Interviewer: The starting design is an 89-residue minibinder against the Toprim domain of recombination protein RecR from Synechocystis sp.

Target: SVICVVSDPRDVIALEKTREFRGKYHVLGGVISPMDGIGPEQLTIQPLLHRVSQPEIKEVILAISPSVEGETTTLYLGKLLQPFTKVTRIAFGLP

Starting design: MTEAEAREELEDKALFVVKVATPLVPDLNGLKGQGKPTPKERRIAEKITEKAFEKFKEEKKKDPNLTPEEAALRYKEEIFDEAIELYKQ

This is the structural model for those sequences.
């Protein structure tokens, strides 16, 4: 299985419209935003770690917004998740 | 946008990347990366920005519409990695 990670439920809708992805989705609920007091513990990152640790998960796709905040969150997650599974990055959710 | 405004905007984006990257450093506790920038984080962001801004100016000659935000996106991974290395010092 493949999990596609997005920051916002609207991104699930956008990806479904492309018809290019047929896996599971994980919604983070935002991006890491230190100036706003939003750290990794305030997003669904722990549940994501539990999901990707499952042996049936072969790949995680990070499809977080292309802003500096979103891309930086992508880098953080890539470093964090790399020991558990294959991590791929794509840019969805363009305005 | 003036050169000074562009540098300041690039530095603000670099500071944001620094604050996201620092929780990955092993010595950090708990909710590191939240709140106001620390003096160390500011110094790291300034150092990274010196290099990044020179690259930005060179690239802007070839792409006059290049913004500091787009430059931060282009350089995000090198900023992130350098922040981790500088923070360990």
């Amino acid at each position: 299985s493949v999990i596609c990670v997005v920051s916002d439920p609207r991104d699930v809708i956008a990806l479904e419209k492309t018809r290019e992805f047929r896996g599971k989705y994980h919604v983070l609920g935002g991006v890491i935003s230190p100036m706003d007091g939003i750290g990794p513990e305030q997003l669904t990152i722990q549940p994501l770690l539990h999901r990707v640790s499952q042996p049936e998960i072969k790949e995680v796709i990070l499809a977080i917004s292309p802003s500096v905040e979103g891309e930086t969150t992508t880098l953080y997650l890539g470093k964090l998740l790399q020991p558990f599974t294959k991590v791929t990055r794509i840019a969805f959710g363009l305005p | 946008m003036t050169e000074a405004e562009a540098r300041e905007e690039l530095e603000d984006k670099a500071l944001f990347v620094v604050k996201v990257a620092t929780p990955l450093v092993p010595d950090l506790n708990g909710l590191k990366g939240q709140g106001k920038p620390t003096p160390k984080e500011r110094r790291i962001a300034e150092k990274i920005t010196e290099k990044a801004f020179e690259k930005f100016k060179e690239e802007k000659k070839k792409d006059p519409n290049l913004t500091p935000e787009e430059a931060a996106l282009r350089y995000k991974e090198e900023i992130f990695d350098e922040a981790i290395e500088l923070y360990k010092q």

How does it sit?

Designer: Every structure and outcome here is a computed prediction, with no assay behind it. The binder's first helix lays Phe16 and Val20 against target Pro34 and Thr72. Its third helix sets Phe80 against target Thr72, Leu75, Tyr76 and Lys79, while binder Lys76, Glu77 and Asp81 form salt bridges with target Glu71, Arg89 and Lys79, respectively. Binder Gly35, in a loop, makes a backbone hydrogen bond to target Pro34.

Interviewer: Binder Val20 also touches target Ile32 and Tyr76, and binder Gln34 meets target Gly37 and Gly39. Does Val20→Ala/Gln34→Ser impair binding?

Designer: Yes, predicted binding is impaired, so the start remains the working design. The mutant has no reliably modelled position. Both side chains shrink, which may cost packing, but their effects can't be separated.

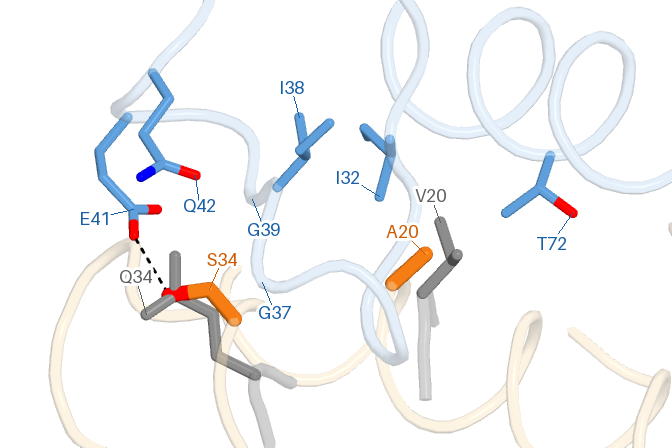
Val20→Ala/Gln34→Ser near target Ile32, Gly37, Gly39 and Thr72, with old side chains gray, new ones orange and target residues blue. Here and below, any dashes link polar atoms that lie close in one sampled model; the text counts only contacts that most of the models share.

Interviewer: Binder Val17 touches target Thr72, Lys19 meets target Pro34 and Met35, and Glu77 meets target Leu75 and Arg89. Does Val17→Thr/Lys19→Trp/Glu77→Trp compromise binding?

Designer: Yes, it is predicted to, and the mutations are dropped. The new contacts are uncertain. Tryptophan can't keep the salt bridge to target Arg89, and the bulky rings may be hard to accommodate.

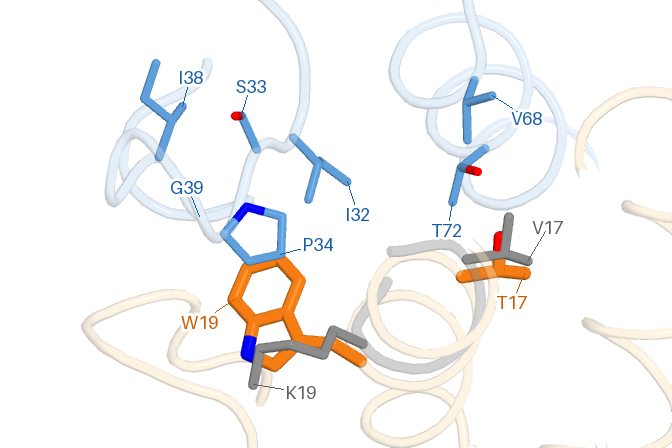
Val17→Thr/Lys19→Trp near target Pro34, Val68 and Thr72.

Interviewer: Binder Lys76 lies against target Glu71 and Leu75, while binder Asp27 and Pro68 have no lasting contact. After Asp27→Glu/Pro68→Ala/Lys76→Leu, how well does it bind?

Designer: Far better, by prediction, and this becomes the working design. Leu76 keeps both neighbours without the salt bridge, and the other mutated residues stay off the target. Binder Gln34 gains a hydrogen bond to target Glu41, while binder Val17 and Pro37 lose contacts. Leucine plausibly suits the greasy surface of target Leu75, though no mutant isolates it.

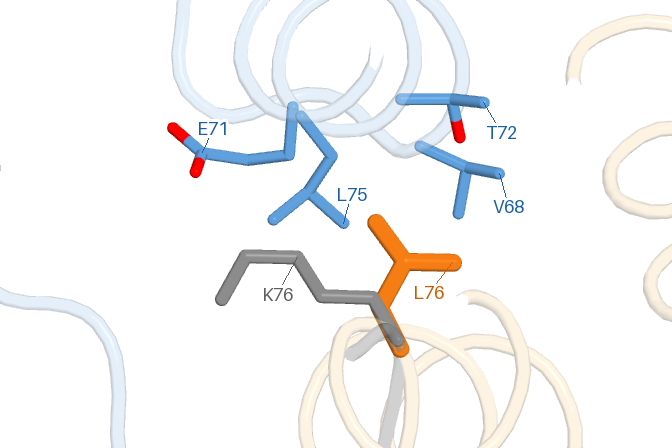
Lys76→Leu near target Glu71 and Leu75.

Interviewer: Binder Lys13 touches target Val68, Leu73 meets target Ser67, Val68 and Glu71, and Leu76 sits as you describe. Is Lys13→Tyr/Leu73→Arg/Leu76→Trp tighter, looser or the same?

Designer: Much looser in the prediction, with no dependable placement, so it is discarded. A charge and a large ring replacing the leucines may disrupt packing against the target helix.

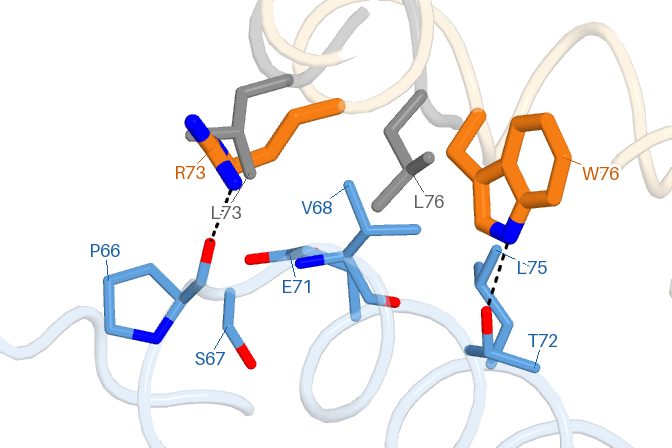
Leu73→Arg/Leu76→Trp near target Ser67, Val68, Glu71 and Leu75.

Interviewer: Binder Phe16 contacts target Ser33, Pro34, Glu69 and Thr72. Is Phe16→His worth synthesizing for tighter binding?

Designer: Likely so, though the predicted gain is slight. It is carried forward. Histidine keeps only target Glu69 and Thr72, and its smaller, polar ring may suit those polar neighbours.

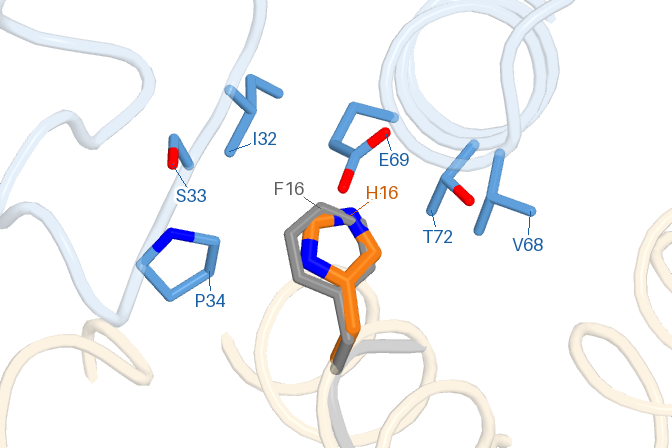
Phe16→His near target Ser33, Pro34, Glu69 and Thr72.

Interviewer: Neither Pro23 nor Lys55 of the binder consistently reaches the target. Is the design improved by Pro23→Leu/Lys55→Arg?

Designer: It appears so: computed binding improves, and both mutations stay. Leu23 reaches target Pro40 and Tyr76, while Arg55 stays clear. Binder Lys13 gains a salt bridge to target Glu69, and binder Leu76 reaches target Val68. Replacing proline may both steady the helix and add hydrophobic contact, though Arg55 could contribute.

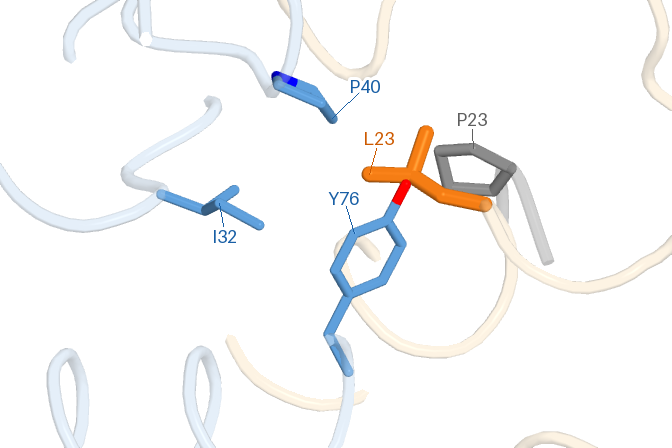
Pro23→Leu near target Ile32, Pro40 and Tyr76.

Interviewer: Binder Lys13 now meets target Val68 and Glu69, while binder Asp12 has no regular partner. Does Asp12→Glu/Lys13→Asp impair binding?

Designer: No, predicted binding is left intact, and the working design stands. Asp13 keeps target Val68 but loses the salt bridge, suggesting that bridge matters little. Shifts elsewhere, including binder Lys19 reaching target Met35, could also compensate.

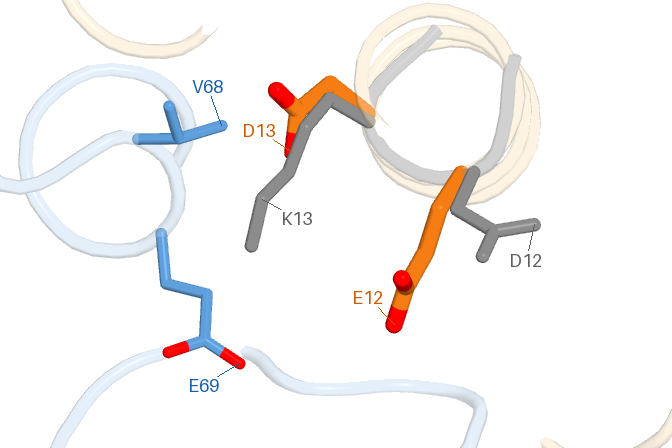
Asp12→Glu/Lys13→Asp near target Val68 and Glu69.

Interviewer: Binder Leu31, in a loop, has no stable contact. With the same salt-bridging lysine replaced, does Lys13→Asp/Leu31→Glu compromise binding?

Designer: No, it roughly matches the working design's predicted binding and isn't adopted. Asp13 again keeps target Val68, and Glu31 only grazes target Glu41. Binder Leu28 gains target Tyr76 and Leu80 while binder Leu73 and Leu76 lose some contact, perhaps an even trade.

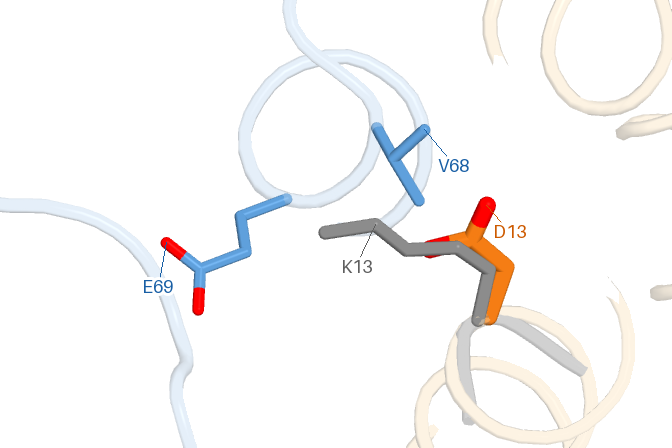
Lys13→Asp near target Val68 and Glu69.

Interviewer: Binder His16 rests on target Glu69 and Thr72, and Lys19 on target Pro34. After His16→Asn/Lys19→Ile, how well does it bind?

Designer: About as well as before, by prediction, so neither is kept. Asn16 switches to target Met35, hydrogen bonding to its backbone, and Ile19 stays on target Pro34. Binder Glu77 loses its salt bridge, and the binder's Glu69 approaches the target's like-charged Glu69, which may offset the new bond.

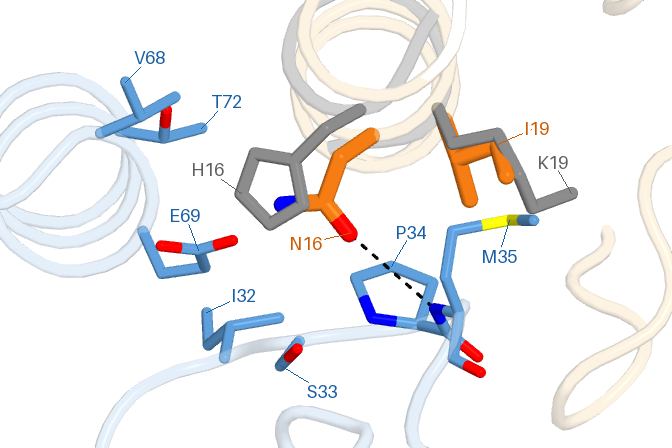
His16→Asn/Lys19→Ile near target Pro34, Met35, Glu69 and Thr72.

Interviewer: Binder Thr22, like Asp12, lacks a lasting contact, and Lys13 still pairs with target Glu69. What is the verdict on Asp12→Glu/Lys13→Asp/Thr22→Asp?

Designer: About the same computed binding, so the working design stays. Asp13 touches target Val68 without the bridge, and neither Glu12 nor Asp22 engages the target, which may be why they are tolerated.

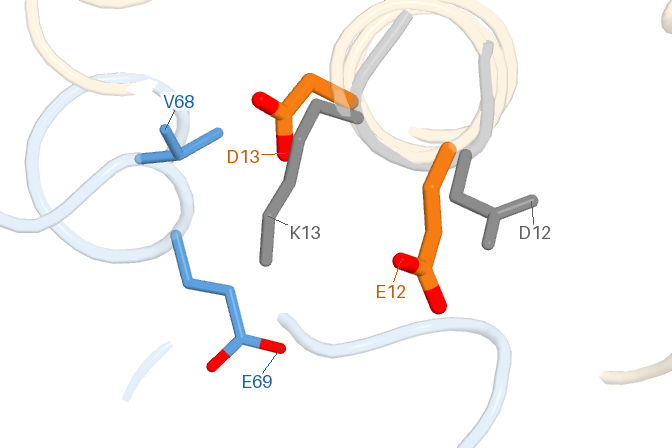
Asp12→Glu/Lys13→Asp beside target Val68 and Glu69.

Interviewer: Binder Gln34 touches target Gly37 and hydrogen bonds to target Glu41, Lys19 rests on target Pro34, and Lys13 keeps its bridge. Is Lys13→Asp/Lys19→Leu/Gln34→Asp worth synthesizing?

Designer: Yes, it is expected to bind better and becomes the working design. Leu19 covers target Pro34 and Met35, Asp13 keeps target Val68, and Asp34 disengages. Since earlier mutants with Asp13 show no gain, the other mutations are likelier contributors. Leucine may fit that nonpolar patch better than lysine or isoleucine, but its effect isn't isolated.

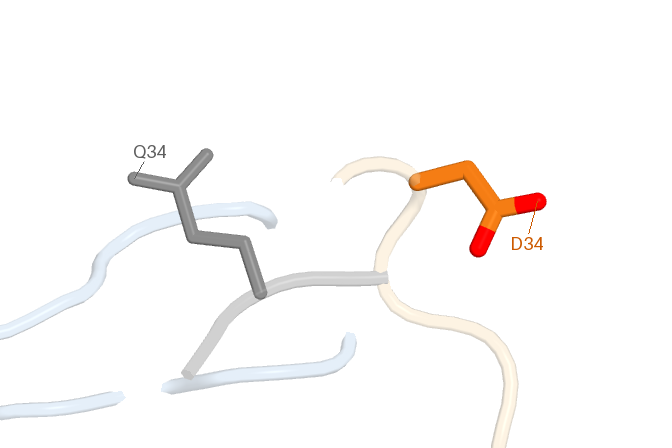
Gln34→Asp, with the old binder laid onto the new pose and no target residue close enough to draw.

Interviewer: Binder Arg43, in the second helix, makes no sustained contact. Is the design improved by Arg43→Lys?

Designer: It appears not; predicted binding is about the same, and arginine stays. Lysine also sits off the target and keeps the charge, which probably explains it.

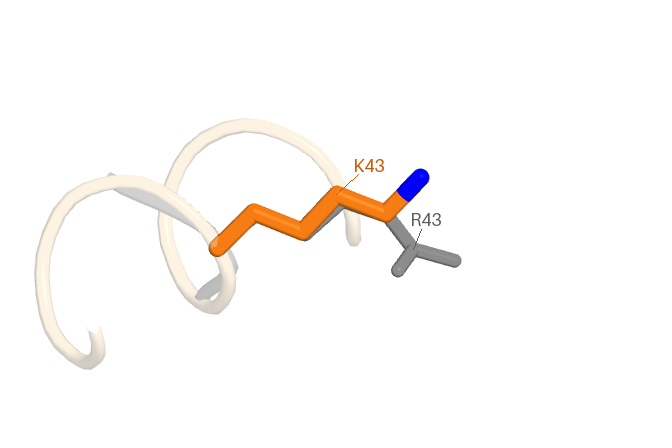
Arg43→Lys, with no target residue close enough to draw.

Interviewer: Binder His16 meets target Glu69 and Thr72, and Gly35 now just brushes target Pro34 and Met35. Does His16→Tyr/Gly35→Val impair binding?

Designer: Yes, predicted binding is greatly impaired, and both are dropped. Tyr16 keeps histidine's partners, adds target Ser33 and hydrogen bonds to the backbone of target Ile32. Val35 settles against target Pro34 and Met35, while binder Ile84 loses target Lys79. These contacts don't explain so large a loss. Possibly the loop needs glycine's backbone freedom, or tyrosine fits poorly.

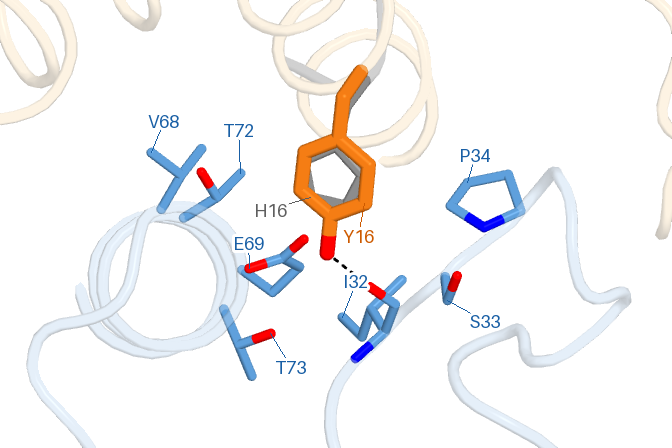
His16→Tyr near target Ile32, Ser33, Glu69 and Thr72.

Interviewer: Binder Ala72 only skims target Val68, and binder Ala6 is off the interface. Does Ala6→Asp/Ala72→Phe compromise binding?

Designer: No, it's a predicted improvement, and both are kept. Phe72 lies against target Val68, as binder Glu69 now does, while Asp6 stays clear. The ring plausibly fills space that alanine leaves empty, though Asp6 may help indirectly.

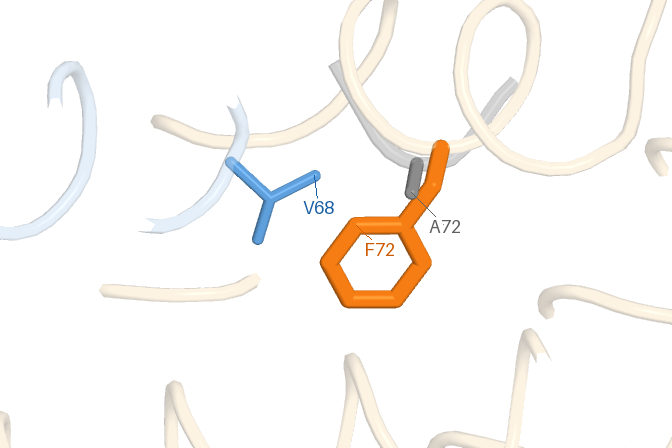
Ala72→Phe beside target Val68.

Interviewer: Which design comes out best overall?

Designer: This working design, which is predicted to bind far better than the start. It carries Ala6→Asp/Lys13→Asp/Phe16→His/Lys19→Leu/Pro23→Leu/Asp27→Glu/Gln34→Asp/Lys55→Arg/Pro68→Ala/Ala72→Phe/Lys76→Leu.

Final design: MTEAEDREELEDDALHVVLVATLLVPELNGLKGDGKPTPKERRIAEKITEKAFERFKEEKKKDPNLTAEEAFLRYLEEIFDEAIELYKQ

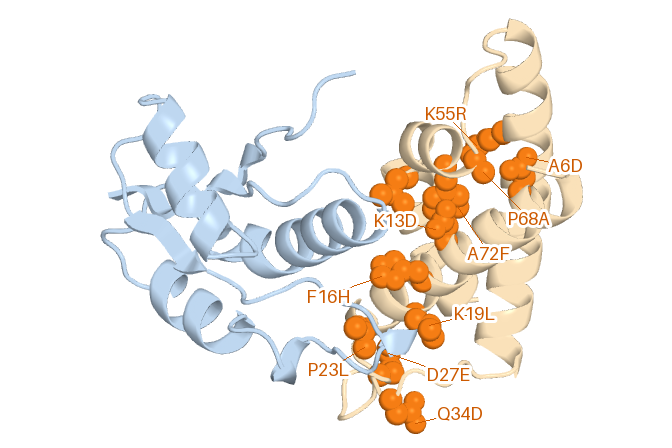
The final complex, with the target pale blue, the binder pale orange and side chains that differ from the start as orange spheres.

Interviewer: What does this target want from a binder?

Designer: The predictions favor a largely hydrophobic face on the first and third helices. On the first, binder Leu15 and Leu19 cover target Met35, and binder Val20, Leu23 and Leu24 gather around target Tyr76. At binder position 16, histidine is slightly preferred to phenylalanine.

On the third, they favor binder Phe72 and Leu73 against target Val68, and binder Leu76 and Phe80 against target Leu75. Binder Glu77 and Asp81 supply acidic partners for target Arg89 and Lys79, whereas salt bridges to target Glu69 and Glu71 look dispensable.

They disfavor the mutants that shrink binder Val20, put tryptophan at binder positions 19, 76 or 77, put arginine at 73, or pair Tyr16 with Val35. Each of those changes comes with others, so the warnings apply to the combinations.